CtsR is a transcriptional regulator that represses heat-shock genes in Bacillota. The sequence used here may cover only part of the protein: MANEIEKYLKRLLEGQRDGCLEIKRNDLAEVFMCVPSQINYVLETRFTHAQGYHVESRRGGGGYIKIVKLGVKEDEDLLTMVNSTVGKMISQQSGEGLIKRLEEEGFLTKRESILIRSIIDRNTLVLDLPDRDLIRARILRVVLISLLREDL

The site combines helices with a neighbouring loop, and it presents both hydrophobic and charged side chains.

We start from a 93-residue minibinder: SERAFRETGRRALAYLLAYFRLGAQVAALRGGQPEPEEENQEAEQQQDQQLPPANQQRVQQLAQQAKEAGWQAVYFLEKFRRMRDERRRAARQ

This is the structural model for those sequences.
């Protein structure tokens, strides 16, 4: 259910020229025949700032949800986003999501994305969890900051 | 100094290469076992427990060596990046 709601919302966002989607919470709940709390769960877990989204919502059952696909507009905003997204630990899935976001925004070439994904892959990083997630975060941070600073 | 900067980079590279070399040895001992589809500590431990006992011990030894090399590589990579950033900042002024 949550995965289906996520896919639906992301497909609607892809159809928006300005990357901004407004939809009534109740309409969305009717489409999936689910309770509003499940919609809130999806918004809180799948549409975060770390994943490149901003969600605004109004209180009340008939309120609108506004989802904005965030672009990275300044070098400081970009590096801040990378540092906050990577954090102390990062899973392979989260790291690949960040790499995909950076490629889609034009900050990484496809070749760079393929290489960075190979570097952070669990088959490349031989450590057991949780150490693998810790070292993945450290390596990914260094690589991305080094590639994304234009003055470097 | 320029010498210290280059040496930091060389040490980072040396430890990174050691890390990847040890990883290749671990992969060889795992003999192409099916990779778990999800990252899960319990599932991955169960996969290694299916190896012959001698391979289990060798994988543990190599993994520990890789852990040490990997954290050394991280230390020197982060140091190298900070030194590079400082040098470029100074060059712009």
């Amino acid at each position: 259910m949550a995965n289906e709601i996520e896919k639906y919302l992301k497909r609607l966002l892809e159809g928006q020229r300005d990357g901004c989607l407004e939809i009534k919470r109740n309409d969305l709940a009717e489409v999936f025949m689910c309770v509003p709390s499940q919609i809130n769960y999806v918004l809180e877990t799948r549409f975060t700032h770390a994943q490149g989204y901003h969600v605004e919502s109004r209180r009340g059952g008939g309120g609108y949800i506004k989802i904005v696909k965030l672009g990275v507009k300044e070098d400081e905003d970009l590096l801040t986003m990378v540092n906050s997204t990577v954090g102390k630990m990062i899973s392979q899935q989260s790291g690949e999501g960040l790499i995909k976001r950076l490629e889609e925004e034009g900050f990484l070439t496809k070749r760079e994305s393929i290489l960075i994904r190979s570097i952070i892959d669990r088959n490349t990083l031989v450590l057991d969890l949780p150490d693998r997630d810790l070292i993945r975060a450290r390596i990914l941070r260094v690589v991305l900051i080094s590639l994304l600073r234009e003055d470097l | 100094s320029e010498r210290a900067f280059r040496e930091t980079g060389r040490r980072a590279l040396a430890y990174l290469l050691a890390y990847f070399r040890l990883g290749a040895q671990v992969a060889a001992l795992r003999g192409g076992q099916p990779e778990p589809e999800e990252e899960n500590q319990e599932a991955e431990q169960q996969q290694d427990q299916q190896l012959p006992p001698a391979n289990q011990q060798r994988v543990q030894q190599l993994a520990q060596q890789a852990k040490e090399a990997g954290w050394q590589a991280v230390y020197f990579l982060e140091k190298f990046r900070r030194m590079r950033d400082e040098r470029r900042r100074a060059a712009r002024q």

Every structure and outcome here is computed, and none has been checked by experiment. Each variant is built on the running best and compared with it, beginning with the starting design.

## Position 66

How does A66N alter the way the binder recognises the target? Predicted recognition worsens. Ala66, in the binder's third helix, only grazes the target's Val126 and Leu127. Asparagine is larger and more polar, but the variant has no reliable pose to show whether either property is responsible.

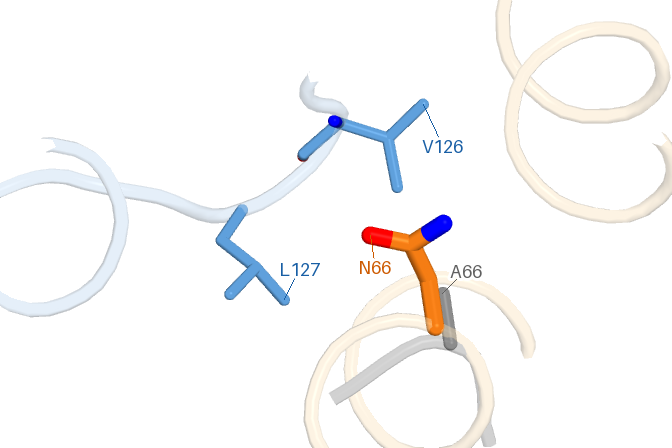
A66N laid onto the earlier design's pose near target Val126 and Leu127, with the old side chain gray, the new one orange and target residues blue. These views use one predicted model apiece and draw its polar contacts as dashes; the description keeps to bonds found in a majority of the models.

## Position 85

Which direction does binding move with D85K? Downward, in the prediction. Asp85 in the binder's third helix forms a salt bridge with target Arg149. The variant cannot be placed with confidence, but lysine would probably turn that attraction into repulsion.

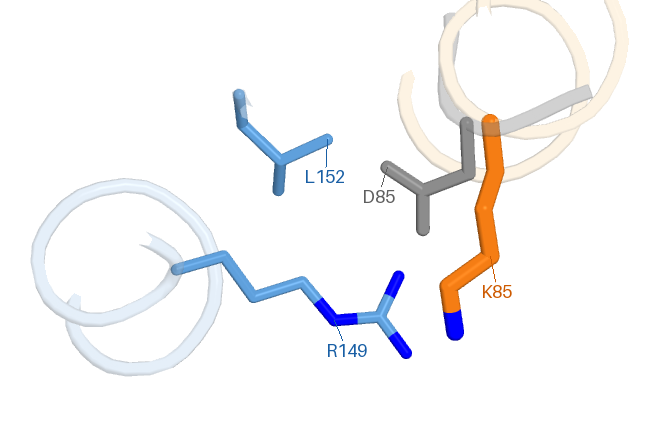
D85K laid onto the earlier pose, with target Arg149 and Leu152.

## Position 40

Imagine a binder that differs from the running best only by N40F. How would its affinity compare? It is predicted to be lower. The binder's loop residue Asn40 brushes target Leu129. Phenylalanine could in principle pack against a leucine, but no dependable pose emerges, and the cause is unclear.

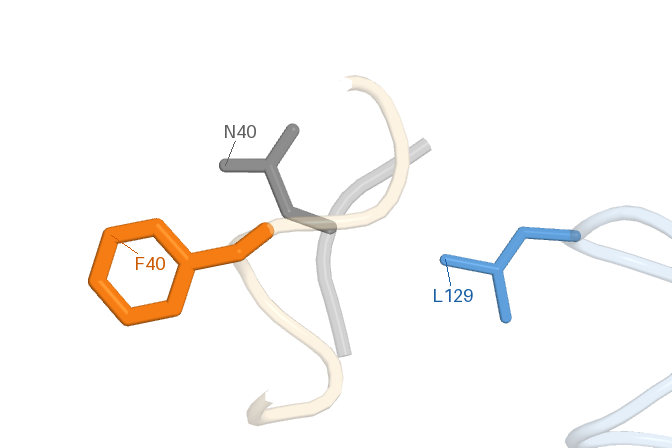
N40F beside target Leu129.

## Position 39

What does E39R do to recognition? Modelled recognition gets worse. From the binder's loop, Glu39 forms salt bridges with target Arg132 and Arg136, rests against Arg122 and hydrogen-bonds to the backbone of Gln92. The new pose is uncertain, but facing three arginines with another likely costs more than is gained by relieving repulsion from target Asp133.

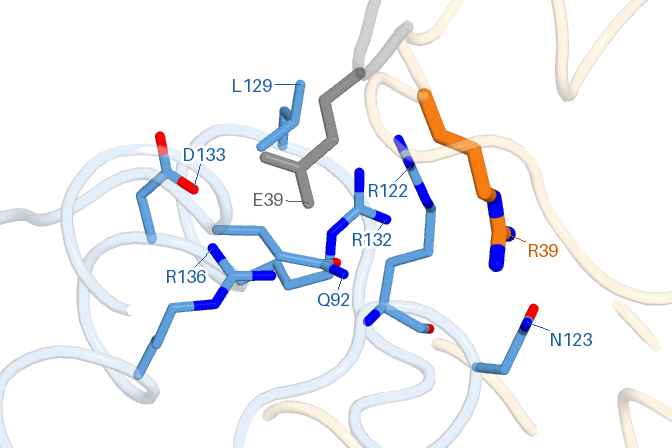
E39R laid onto the earlier pose, among target residues including Arg122, Arg132 and Arg136.

## Positions 37, 67 and 88

Which way does binding move with E37D, K67V and R88F together? Predicted binding falls. Binder Glu37 skims target Arg122, while binder Lys67 lies against target Leu127 and pairs with Asp131. Binder Arg88 meets target Asp151 and Leu152, hydrogen-bonding to the latter's backbone. Valine and phenylalanine side chains cannot make those polar links, but with three swaps and no trustworthy pose, none can be singled out.

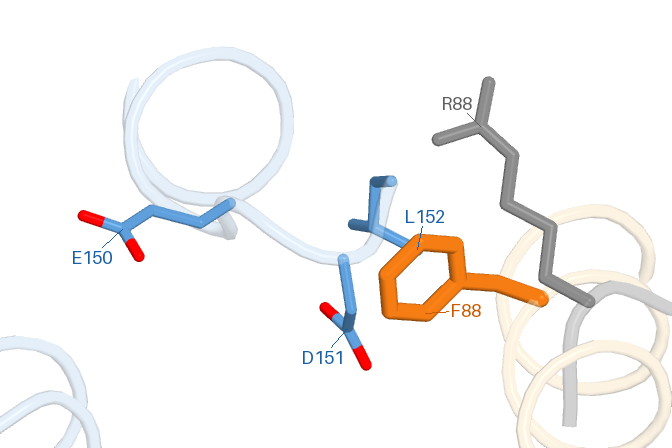
R88F laid onto the earlier pose, with target Glu150, Asp151 and Leu152.

## Position 63

Suppose the only change is A63L. How does affinity compare? Predicted affinity is far higher, and this variant becomes the running best. In the binder's third helix, Ala63 hardly reaches target Leu127, whereas leucine packs against Val126. The longer hydrophobic side chain plausibly covers this greasy loop better.

Elsewhere, binder Tyr19 and Arg81 gain packing with target Ile135 and Ile145 respectively, and binder Arg30 pairs with target Asp128. Binder Glu35 loses its salt bridge to target Arg122, and binder Lys67 comes off target Leu127.

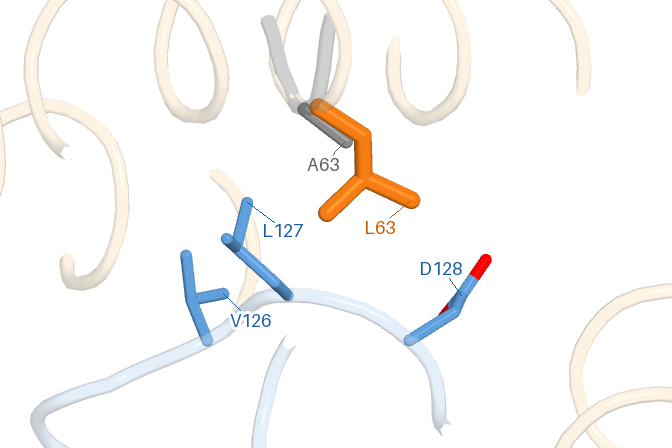
A63L with target Val126, Leu127 and Asp128.

## Position 19

How does Y19L change recognition? It improves greatly in the prediction, so Leu19 joins Leu63 in the running best. Tyr19, in the binder's first helix, contacts target Leu125, Val126, Leu127 and Ile135, and leucine keeps only Leu125.

However, binder Phe20 now reaches target Ser118 and Ile119, and binder Glu35 recovers its salt bridge, while Arg30 loses its own. The smaller side chain may let the helix settle more favorably, so that its neighbour benefits.

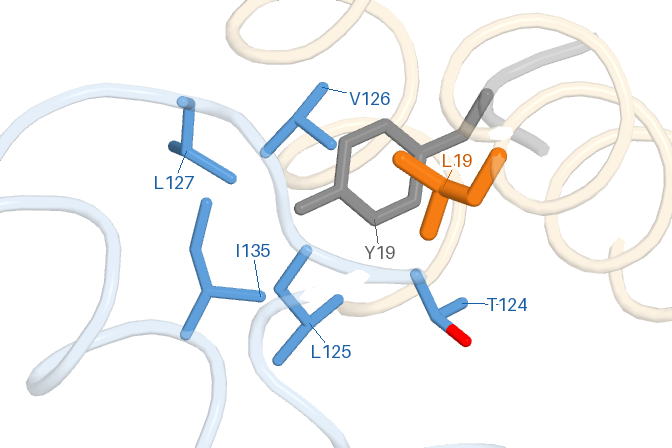
Y19L with target Thr124 through Leu127 and Ile135.

## Position 71

Where does W71R take binding? Sharply downward, by the prediction. Trp71 in the binder's third helix lies against target Asp131, Leu134 and Ile135, and hydrogen-bonds to Asp131. No convincing pose is found for the variant. Arginine might pair with the aspartate, but it is probably a poor substitute for a broad ring over hydrophobic side chains.

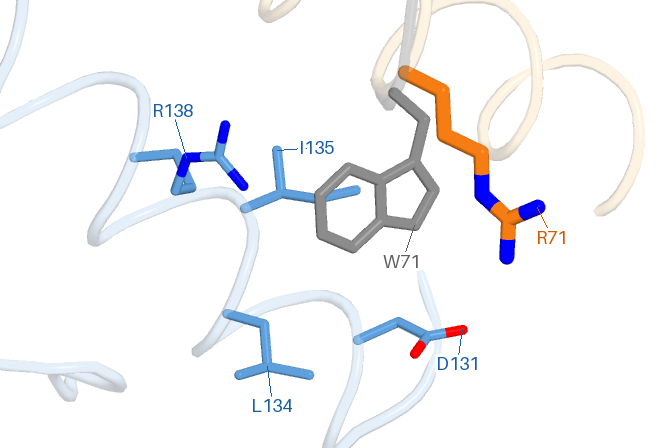
W71R with target Asp131, Leu134, Ile135 and Arg138.

## Position 20

Picture the running best with only F20L changed. What happens to affinity? Computed affinity drops. Binder Phe20 spans target Ser118, Ile119 and Thr124, while leucine reaches only Thr124. Being hydrophobic seems insufficient here without the ring's reach.

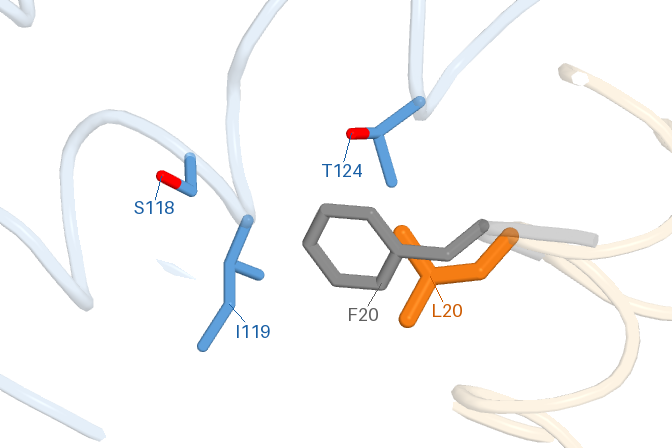
F20L with target Ser118, Ile119 and Thr124.

## Positions 20, 44 and 66

How do F20N, E44D and A66F together affect recognition? Predicted recognition is far worse. The binder gives up the Phe20 ring, shortens the acid that pairs with target Arg132, and adds bulk beside target Val126 and Leu127. The F20L result makes the missing ring a suspect, but the pose is unresolved and any of the swaps could contribute.

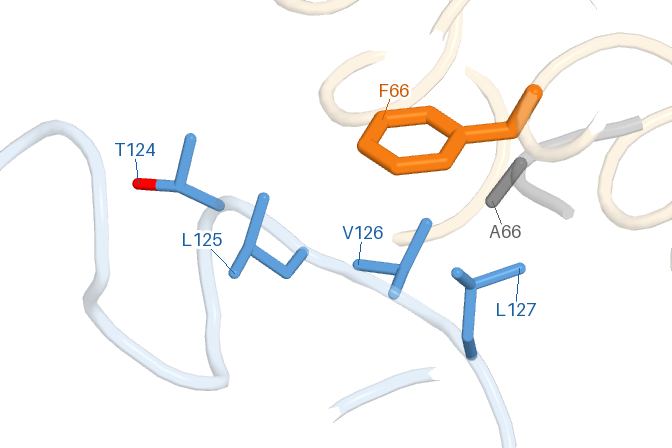
A66F with target Thr124 through Leu127.

## Position 41

Which direction does binding move with Q41K? Predicted binding stays about flat, and the swap is not kept. Gln41, in the binder's second helix, sits against target Asp128 and Leu129 and hydrogen-bonds to the Leu129 backbone. Lysine only brushes Leu129, suggesting that those contacts are dispensable or offset elsewhere.

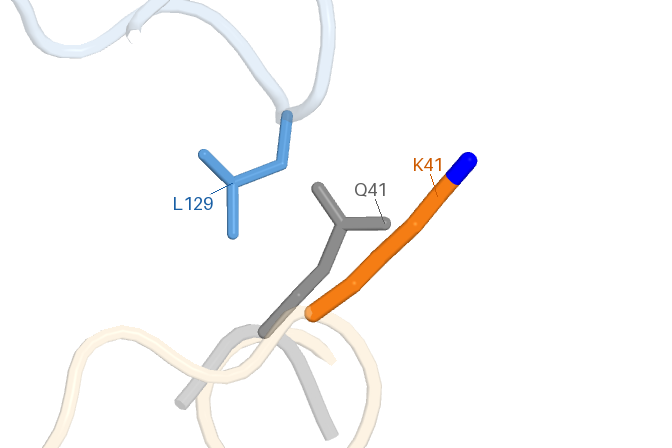
Q41K near target Leu129, with the old binder laid onto the new pose.

## Position 35

Imagine changing only E35H. How would affinity compare? It is expected to be comparable, so the binder keeps Glu35. This loop glutamate forms a salt bridge with target Arg122 and a hydrogen bond with Asn123. Histidine instead leans on Arg122 and hydrogen-bonds to it through the binder's backbone, apparently an even trade.

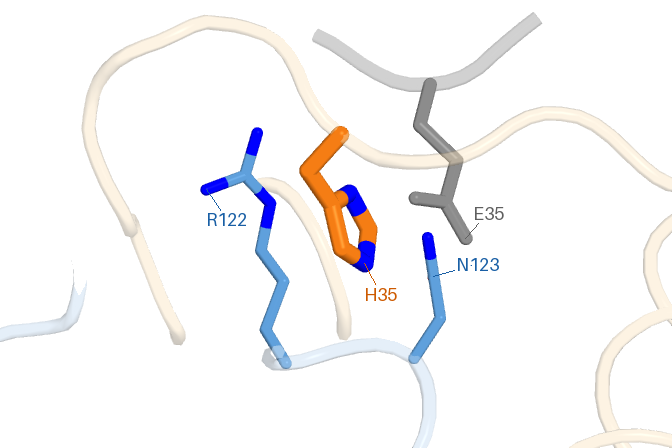
E35H with target Arg122 and Asn123.

## Position 84

Does R84I alter recognition? Modelled recognition is essentially unchanged, and the running best stands. Arg84 in the binder's third helix has only glancing contact with target Ser146 and Leu152, and isoleucine makes no lasting contact. There seems to be little here to lose.

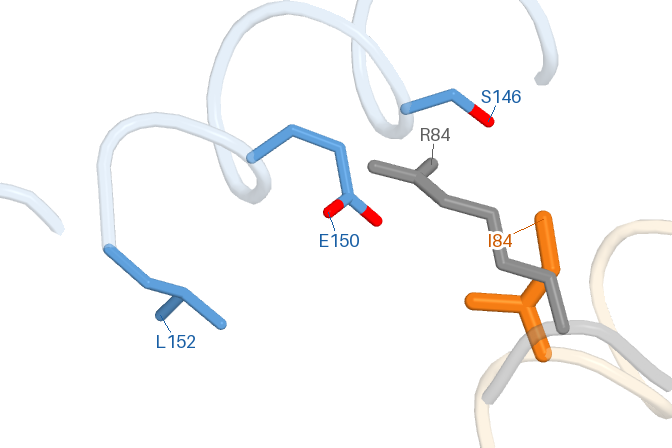
R84I with target Ser146, Glu150 and Leu152.

## Position 37

Which way does E37Q shift binding? Hardly at all in the prediction, so it is not carried forward. Both glutamate and glutamine merely skim target Arg122 from the binder's loop, so this charge probably contributes little.

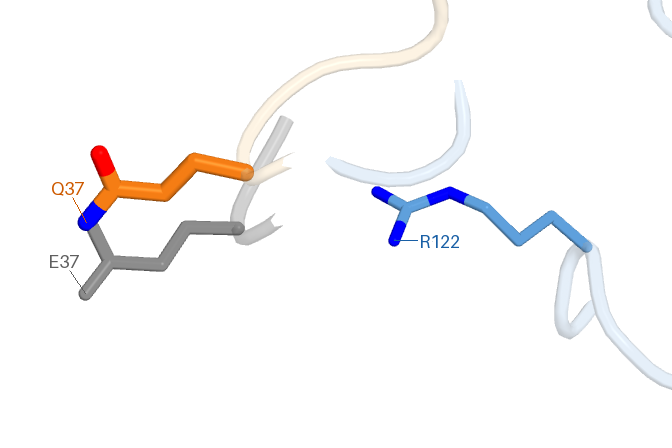
E37Q beside target Arg122.

## Positions 45, 66 and 81

Suppose the running best takes Q45D, A66N and R81A together. How does affinity compare? Predicted affinity is higher, and all three swaps are kept.

Where binder Ala66 grazed the target loop, Asn66 hydrogen-bonds to the backbones of Thr124, Val126 and Leu127 and nestles against Leu125 and Val126. An amide suits exposed backbone because it both donates and accepts hydrogen bonds. Trimming binder Arg81 sacrifices most of its contact with target Val142 but removes a positive charge near target Arg149. Binder Gln45 had no steady contact, and Asp45 sits near the like-charged target Asp128.

No single swap can take the credit. A66N alone fared worse in the starting design, so its value may depend on its companions or on Leu19 and Leu63.

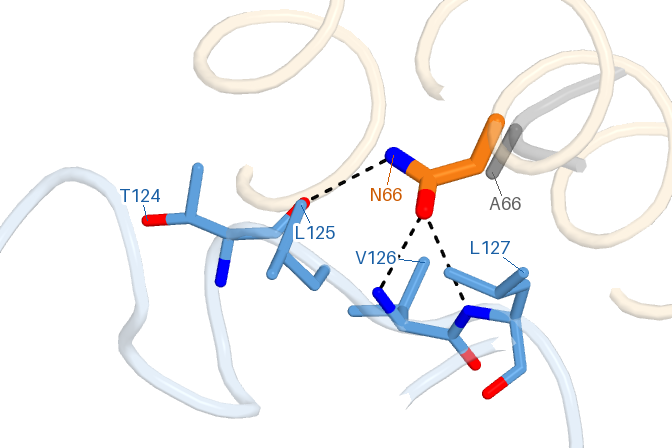
A66N with target Thr124 through Leu127.

## What CtsR wants from a binder

The best design overall carries Y19L, Q45D, A63L, A66N and R81A: SERAFRETGRRALAYLLALFRLGAQVAALRGGQPEPEEENQEAEDQQDQQLPPANQQRVQQLLQQNKEAGWQAVYFLEKFARMRDERRRAARQ

Its interface is modelled with confidence, and it is predicted to bind far better than the start.

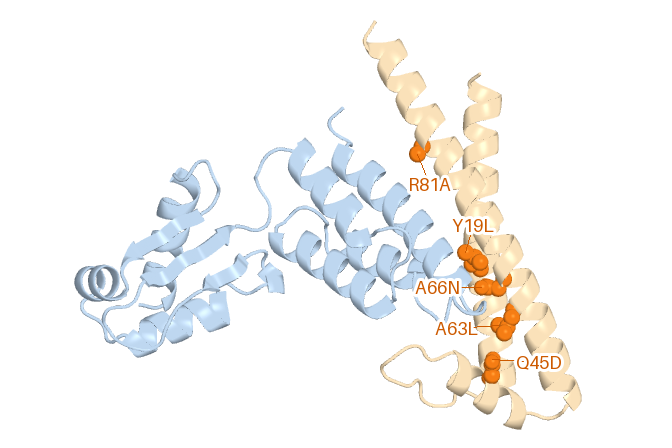
The whole final complex, with the target pale blue, the binder pale orange and side chains that differ from the start as orange spheres.

The predictions favor a hydrophobic centre with carefully sized side chains. Leucines at binder positions 19 and 63 cover target Leu125 and Val126. Aromatic rings suit position 20, against target Ile119, and position 71, against target Leu134 and Ile135. Binder Val74 and Leu77 extend this surface to target Ile139 and Val142, though neither was varied. Asparagine at binder position 66 can engage the target loop's backbone, but is favored only in combination with other swaps.

Around that centre, the predictions favor complementary charges: binder Glu39 and Glu44 with target Arg132, binder Glu78 with target Arg138, binder Asp85 with target Arg149, and binder Lys67 with target Asp131. Binder positions 35, 37, 41 and 84 tolerate the single swaps tried. The predictions argue against positive charges at binder positions 39 and 85, phenylalanine at 40, and giving up the rings at 20 and 71.